The target was the biofilm development protein YmgB/AriR from Serratia, and the binder was a nanobody of 121 residues. Both chains are numbered sequentially from their first residue as shown, so binder numbers do not follow a standard antibody scheme.

Target sequence: MRHSIRQTAKEISEYFNTSDAETRQHAPTLTALVSEMVQDGQPVSNKTLVARLVHKLELESDERQLHNYRLVLEHLLIKNADAAGQ

Starting nanobody: QVQLVESGGGLVQAGGSLRLSCAASGYSISDFLMGWFRQAPGKEREGVAAMLPKSGRTLYADSVKGRFTISRDKGKNTVYLQMDSLKPEDTATYYCAALDVYSSLDEFAHWGQGTQVTVSS

Predicted structure:
């Protein structure tokens, strides 16, 4: 059963409420990714977002979207390095 | 048991060139997104270049595009960063990173120890 629009909005809101300001600047790209993952029934986390971003980067042909995906991926990788005490 | 060892850093004058190497062990670089990041004192770490595992597509930060080139040698299990037309603003510690999206959930990015690049005017 697919997630409702209200449930998808709640999951996106929860992600941004727990995210820092730099993560929020990528909101349009992250919103689209989260919506896809929710529709696919995938759990949403930084790790699953990174996996999906790598997949998108392999397949995407639009230069603007490649730029957006790259910046979001860079941010998530740096965030994970900080969390691991690097 | 993934290990990444950077080398090739040093002191170079502006306009010069350096080539950084990142030797990987414990896995094949063809299975990972390989990338270079840098961090200057007092600044946040930033992405410089990346190579996607399946396509080999390269990605660059705007600040280095046209001057830096990422490449790999699968036989040596090594990733390179050729840095040309170096500027003082490129001074930083450079880190190699490997992203494993398909394995351990505790740590999916592996980082090398870093190699210093200093560009003097």
């Amino acid at each position: 059963m697919r997630h409702s629009i209200r449930q998808t909005a709640k999951e996106i809101s929860e992600y941004f409420n727990t995210s820092d300001a730099e993560t929020r600047q990528h909101a349009p790209t992250l919103t689209a990714l989260v919506s896809e993952m929710v529709q696919d029934g995938q759990p949403v986390s930084n790790k699953t977002l990174v996996a999906r971003l790598v997949h998108k980067l392999e397949l995407e042909s639009d230069e603007r979207q490649l730029h957006n995906y790259r910046l979001v991926l860079e941010h998530l990788l740096i965030k994970n390095a900080d969390a691991a005490g690097q | 048991q993934v290990q990444l060892v950077e080398s090739g850093g040093g002191l170079v004058q502006a306009g010069g060139s350096l080539r950084l190497s990142c030797a990987a062990s414990g896995y094949s670089i063809s299975d990972f997104l390989m990338g270079w990041f840098r961090q200057a004192p007092g600044k946040e770490r930033e992405g410089v270049a990346a190579m996607l595992p399946k396509s080999g597509r390269t990605l660059y930060a705007d600040s280095v595009k046209g001057r830096f080139t990422i490449s790999r040698d699968k036989g040596k299990n090594t990733v390179y960063l050729q840095m040309d037309s170096l500027k003082p603003e490129d001074t930083a510690t450079y880190y190699c990173a490997a992203l494993d999206v398909y394995s351990s959930l505790d740590e999916f990015a592996h980082w090398g120890q870093g190699t210093q690049v200093t560009v003097s005017s």

The structures and the effects on binding described here all came from computer prediction; they are plausible estimates, and nothing was measured.

In the starting model, the nanobody lay against a mostly helical surface of the target. Its CDR2 followed the stretch around target Leu57 and Glu58. There, the backbones of binder Lys54 and Ser55 hydrogen-bonded to Glu58, the Ser55 side chain added another hydrogen bond to Glu58, and the Arg57 side chain bonded to the backbones of target Leu57 and Glu60. Leu52 and Leu59 of the binder covered Leu57. In CDR1, Leu33 rested on target Val54. CDR3 supplied Leu99, Val101 and Phe108, which met nonpolar target residues including Val50, Ala51, Val54 and Leu77, while the backbone of Leu105 bonded to Lys47. Framework residues Phe37 and Trp111 touched Leu77 and Ala81. One less comfortable feature was binder Glu44, which sat near target Glu22, a residue of the same charge.

The first variant carried L59Y in CDR2, and the result was a predicted loss, so the starting design remained the current lead. Leu59 had made a nonpolar contact with target Leu57. With tyrosine there, the model no longer settled on a reliable placement of the binder. The larger, partly polar ring probably suited this spot less well than leucine.

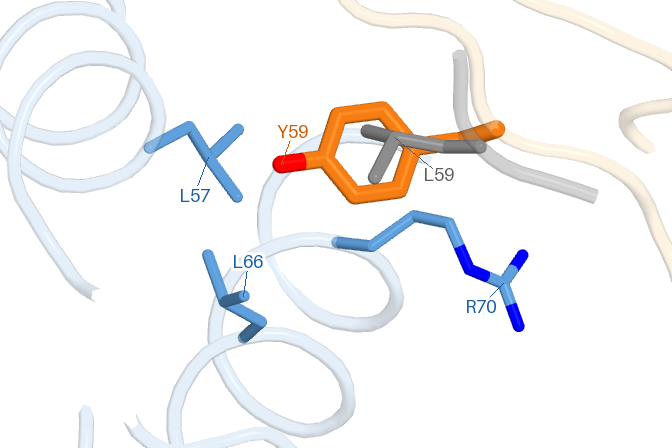
L59Y in CDR2, with the old side chain in gray, the new one in orange and target residues Leu57, Leu66 and Arg70 in blue. Each close-up shows one of several predicted models, with close polar atoms joined by dashes; the description keeps to bonds found in a majority of the models.

D106Q, in CDR3, brought no clear predicted change, and the lead stayed as it was. Asp106 had no lasting contact with the target, and Gln106 only grazed target Lys47. The strained proximity of binder Glu44 to target Glu22 also disappeared, without a visible benefit. A side chain that does little at the interface can probably be exchanged at little cost.

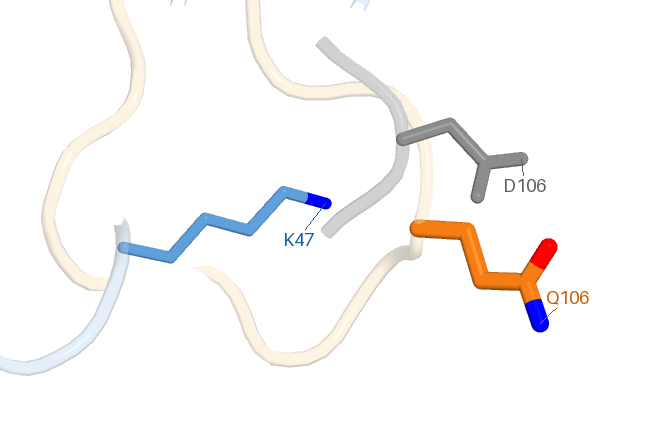
D106Q in CDR3, shown beside target Lys47.

The next variant returned to CDR2 with L52V, for a predicted gain that made it the current lead. Val52 kept the contacts of Leu52 with target Leu57 and Glu58, despite being smaller. Elsewhere, Phe37 gained a contact with Glu74 and Leu99 one with Leu73, while the backbone bond from Gly47 to Glu74 and the contact of Val101 with Val54 were lost. The shorter nonpolar side chain may simply have fitted better, though the mixed changes elsewhere leave the cause open.

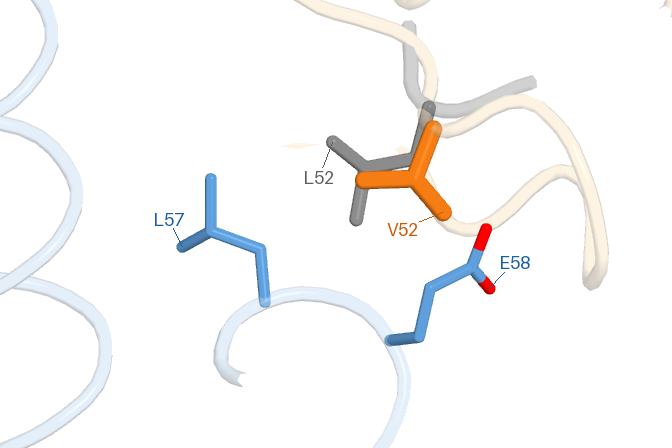
L52V in CDR2, shown with target residues Leu57 and Glu58.

S103Y put a large aromatic residue into CDR3 and gave a predicted loss; the L52V design was retained. In the lead, the backbone of Ser103 hydrogen-bonded to target Lys47, as did that of nearby Leu105. Both bonds were gone in the variant, and Tyr103 made only a marginal contact with Lys47. The added bulk probably disturbed a loop whose backbone was doing the useful work.

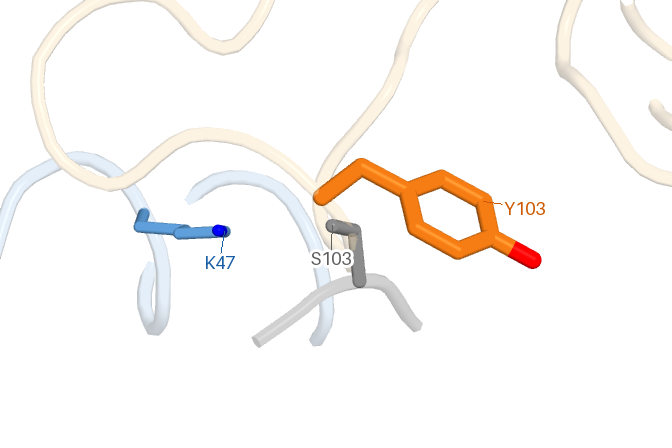
S103Y in CDR3, shown beside target Lys47.

With S55L in CDR2, the model returned a large predicted loss, and the lead did not change. Ser55 had bonded to target Glu58 through both its backbone and its side chain. Leucine cannot make the side-chain hydrogen bond, and no dependable pose emerged for the variant. Placing a nonpolar group beside a charged glutamate was presumably a poor exchange for a small polar one.

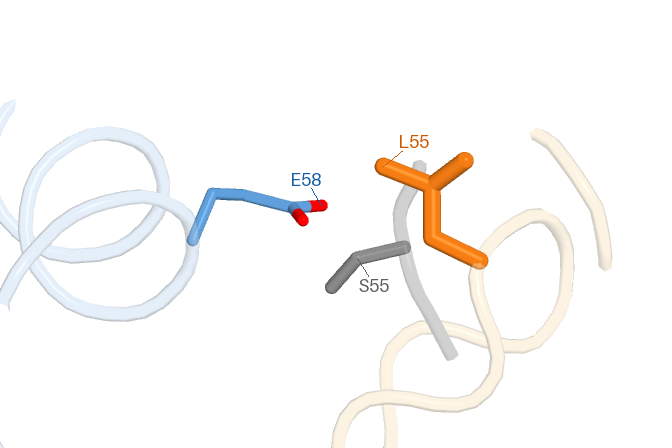
S55L in CDR2, laid onto the earlier design's pose, with target Glu58.

D100W, near the start of CDR3, also produced a large predicted loss and was not carried forward. Asp100 had no more than a slight contact with target Lys47, so little direct interaction was at stake. Even so, the model could not place the tryptophan variant with any assurance. The contacts do not explain the size of the drop, though the much greater bulk of tryptophan is a possible cause.

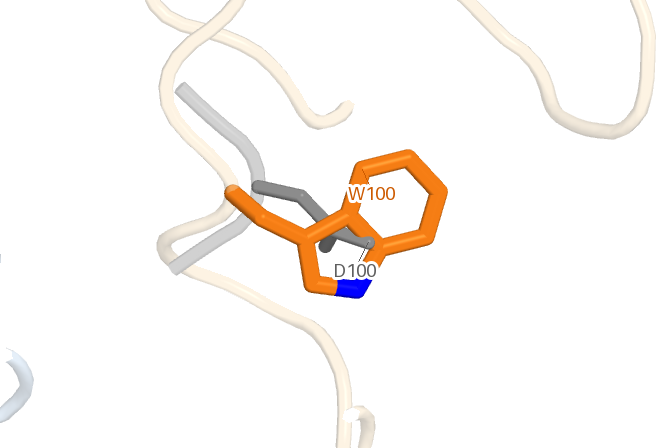
D100W in CDR3, where no target residue lies close enough to be drawn.

Position 59 was then tested with a smaller side chain, L59V, and the outcome was a predicted loss that left the lead in place. The whole binder shifted in the model. Val59 left target Leu57 and touched Arg70 and Leu73 instead, while binder Arg57 lost its bond to the backbone of Glu60 and came close to Arg70, which has the same charge. Leu33 gained Leu77 and Val101 regained Val54, but Phe37 lost Glu74 and Leu99 lost Val50. Valine was probably too short to hold the contact that leucine had made.

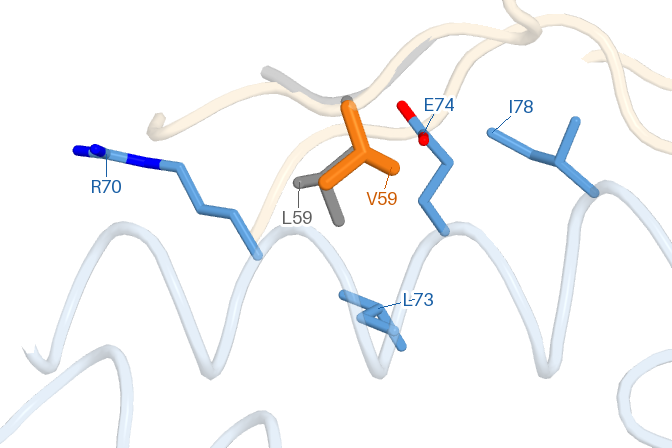
L59V in CDR2, with the old binder laid onto the new pose and target residues Arg70, Leu73, Glu74 and Ile78 shown.

In CDR1, L33F yielded a predicted gain, and the variant became the current lead, now carrying L52V/L33F. Leu33 had rested on target Val54 alone; Phe33 reached both Val54 and Leu73. Leu59 also picked up a contact with Arg70. The larger aromatic side chain likely covered more of this nonpolar surface.

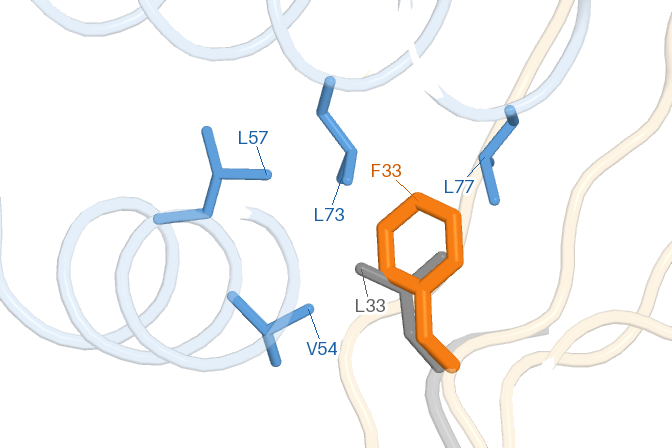
L33F in CDR1, shown with target residues Val54, Leu57, Leu73 and Leu77.

L59Y was tried again on this new background, and it was again a predicted loss, leaving the lead unchanged. This time the pose held. Tyr59 kept the contacts with target Leu57 and Arg70, added Leu66, and formed a side-chain hydrogen bond to the backbone of Leu57. On paper the contacts looked richer, so they do not account for the result. It serves as a reminder that a longer contact list need not mean stronger predicted binding.

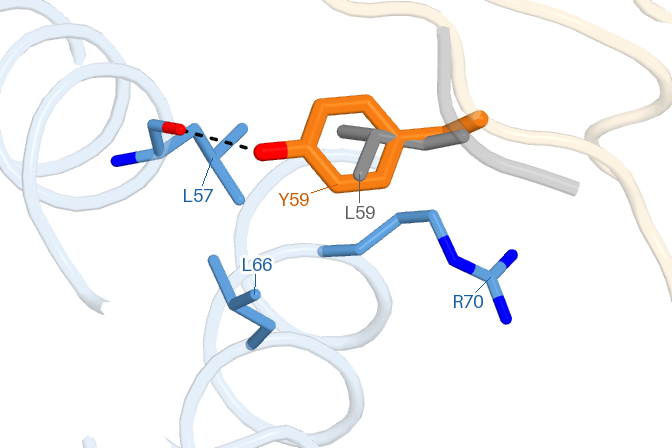
L59Y in CDR2 on the newer background, shown with target residues Leu57, Leu66 and Arg70.

K54N, another CDR2 mutation, gave a predicted loss, and the lead was kept. Asn54 preserved both the backbone hydrogen bond to target Glu58 and the contact with that residue, while neighboring Val52 lost its hold on Leu57. Asparagine lacks the positive charge of lysine, so a weaker attraction to the negatively charged Glu58 is a reasonable explanation.

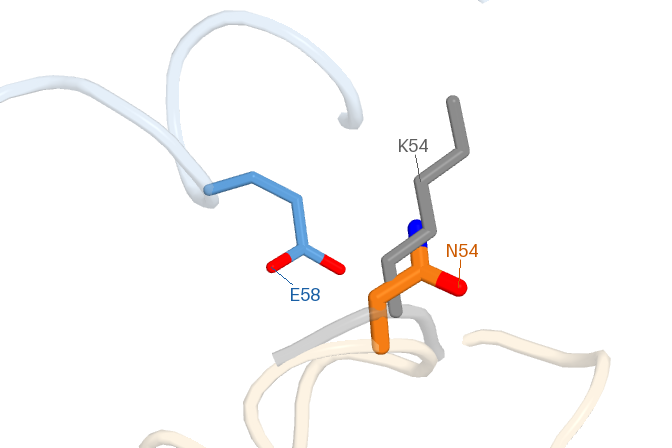
K54N in CDR2, shown with target Glu58.

L59K placed a positive charge at position 59, with a large predicted loss; the lead stood. Leu59 had been in contact with target Leu57 and Arg70. The lysine variant had no trustworthy pose. A charged side chain suits nonpolar Leu57 poorly, and Arg70 would be expected to repel it.

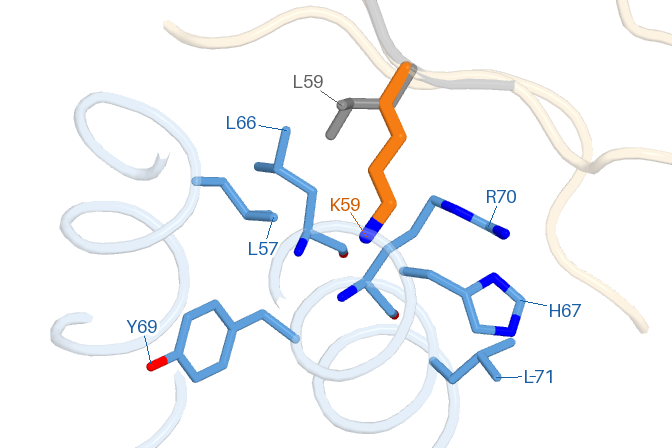
L59K in CDR2, laid onto the earlier design's pose, with target residues Leu57, Leu66, His67, Tyr69, Arg70 and Leu71.

R57S, also in CDR2, resulted in a large predicted loss and was set aside. The side chain of Arg57 had hydrogen-bonded to the backbones of target Leu57 and Glu60 and lain against Leu66. Serine is far shorter and probably could not replace those contacts; the model found no convincing arrangement for the variant.

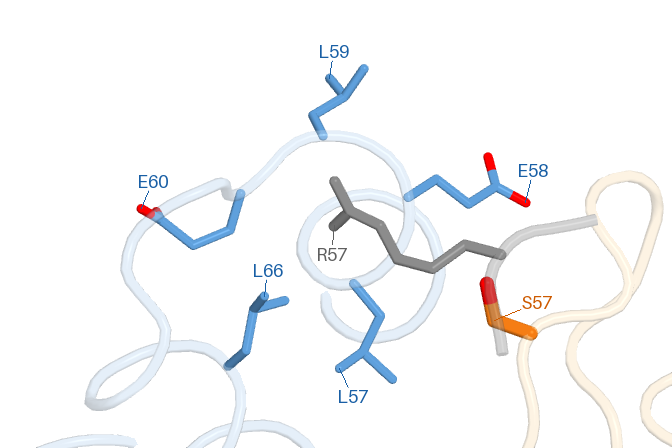
R57S in CDR2, shown with target residues Leu57, Glu58, Leu59, Glu60 and Leu66.

V52D changed one of the lead's own mutated positions and caused a large predicted loss, so Val52 was retained. Valine had contacted target Leu57 and Glu58. Aspartate would bring a negative charge to a nonpolar neighbor and to a glutamate of like charge, a likely reason that no firm pose was obtained.

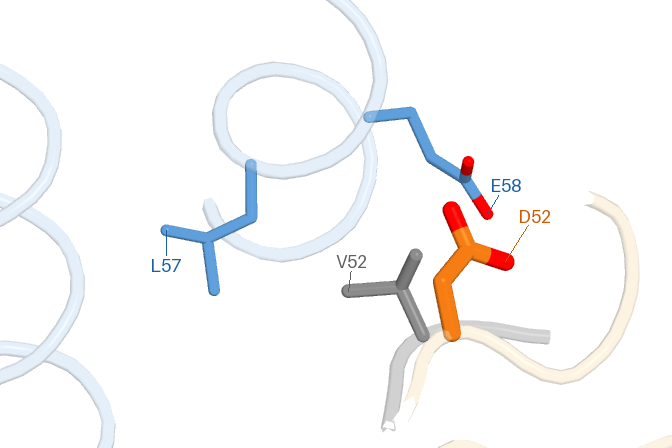
V52D in CDR2, laid onto the earlier design's pose, with target residues Leu57 and Glu58.

P53S, between those CDR2 positions, was predicted to be roughly neutral, and the lead was left unaltered. Pro53 had touched target Val54, whereas Ser53 came only marginally near Glu58. Phe33 also lost Val54, and Lys54 lost its contact and backbone bond with Glu58. With so much missing, a loss might have been expected; the contacts do not explain why the prediction held level.

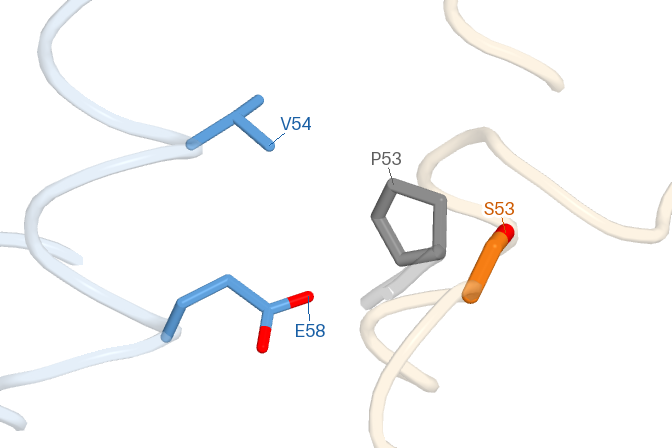
P53S in CDR2, shown with target residues Val54 and Glu58.

F33R replaced the aromatic residue in CDR1 with a charged one, at the price of a large predicted loss, and Phe33 was kept. Phenylalanine had covered target Val54 and Leu73. The arginine variant gave no secure pose, plausibly because a positive charge is poorly accommodated against those nonpolar side chains.

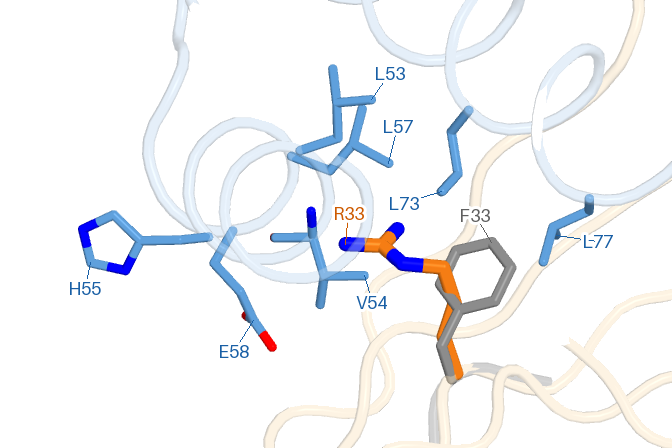
F33R in CDR1, laid onto the earlier design's pose, with target residues Leu53, Val54, His55, Leu57, Glu58, Leu73 and Leu77.

F108L, in CDR3, delivered a predicted gain and was adopted as the current lead. Phe108 had touched target Asn46, Lys47, Val50 and Asn80. Leu108 kept all four, added Leu77, and its backbone hydrogen-bonded to Asn80, as did that of Asp106. Phe37 lost its contact with Leu77. The smaller, flexible nonpolar side chain probably fitted this mixed surface more closely.

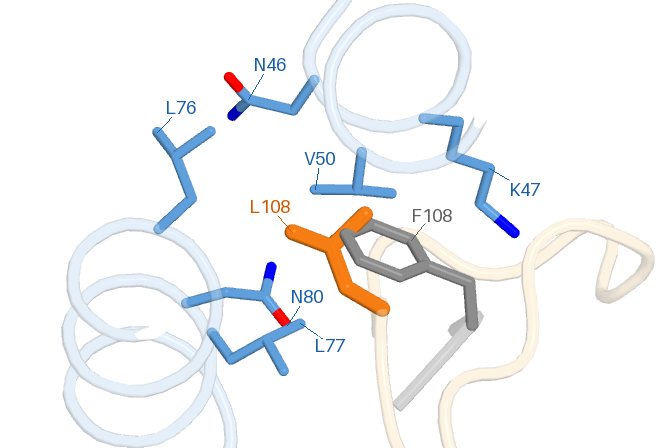
F108L in CDR3, shown with target residues Asn46, Lys47, Val50, Leu76, Leu77 and Asn80.

The best design overall was therefore the starting nanobody with L33F/L52V/F108L, a large predicted gain over the start, with a confidently modelled interface.

Final nanobody: QVQLVESGGGLVQAGGSLRLSCAASGYSISDFFMGWFRQAPGKEREGVAAMVPKSGRTLYADSVKGRFTISRDKGKNTVYLQMDSLKPEDTATYYCAALDVYSSLDELAHWGQGTQVTVSS

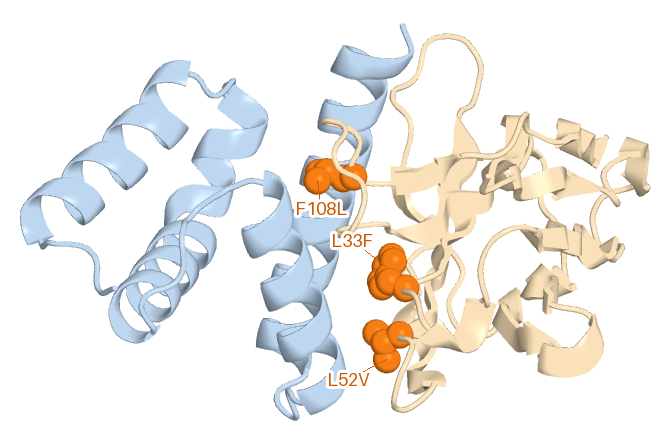
The whole final complex, with the target in pale blue, the binder in pale orange and the side chains that differ from the start as orange spheres.

Taken together, the predictions favor a binder that joins nonpolar contacts to a well-kept set of polar ones. Against target Val54 and Leu73, position 33 favored a large nonpolar side chain, with phenylalanine ahead of leucine and arginine strongly disfavored. Beside Leu57 and Glu58, position 52 favored compact valine over leucine and did not accept aspartate. Position 59 favored leucine over everything tried there: tyrosine, valine and lysine. Position 108 favored leucine over phenylalanine near Val50, Leu77 and Asn80.

The polar contacts around Glu58 appeared equally important. Ser55 and Arg57 were each tested with a single replacement, at a large predicted cost, and Lys54 was preferred to asparagine. In CDR3, the predictions advise against large aromatic residues at positions 100 and 103, although the reason at 100 is unclear. Positions 53 and 106 tolerated the one change tried at each, which makes them candidates for further variation. The things to avoid are charge against the nonpolar patch, negative charge near Glu58, and the loss of side chains that already bond to the target.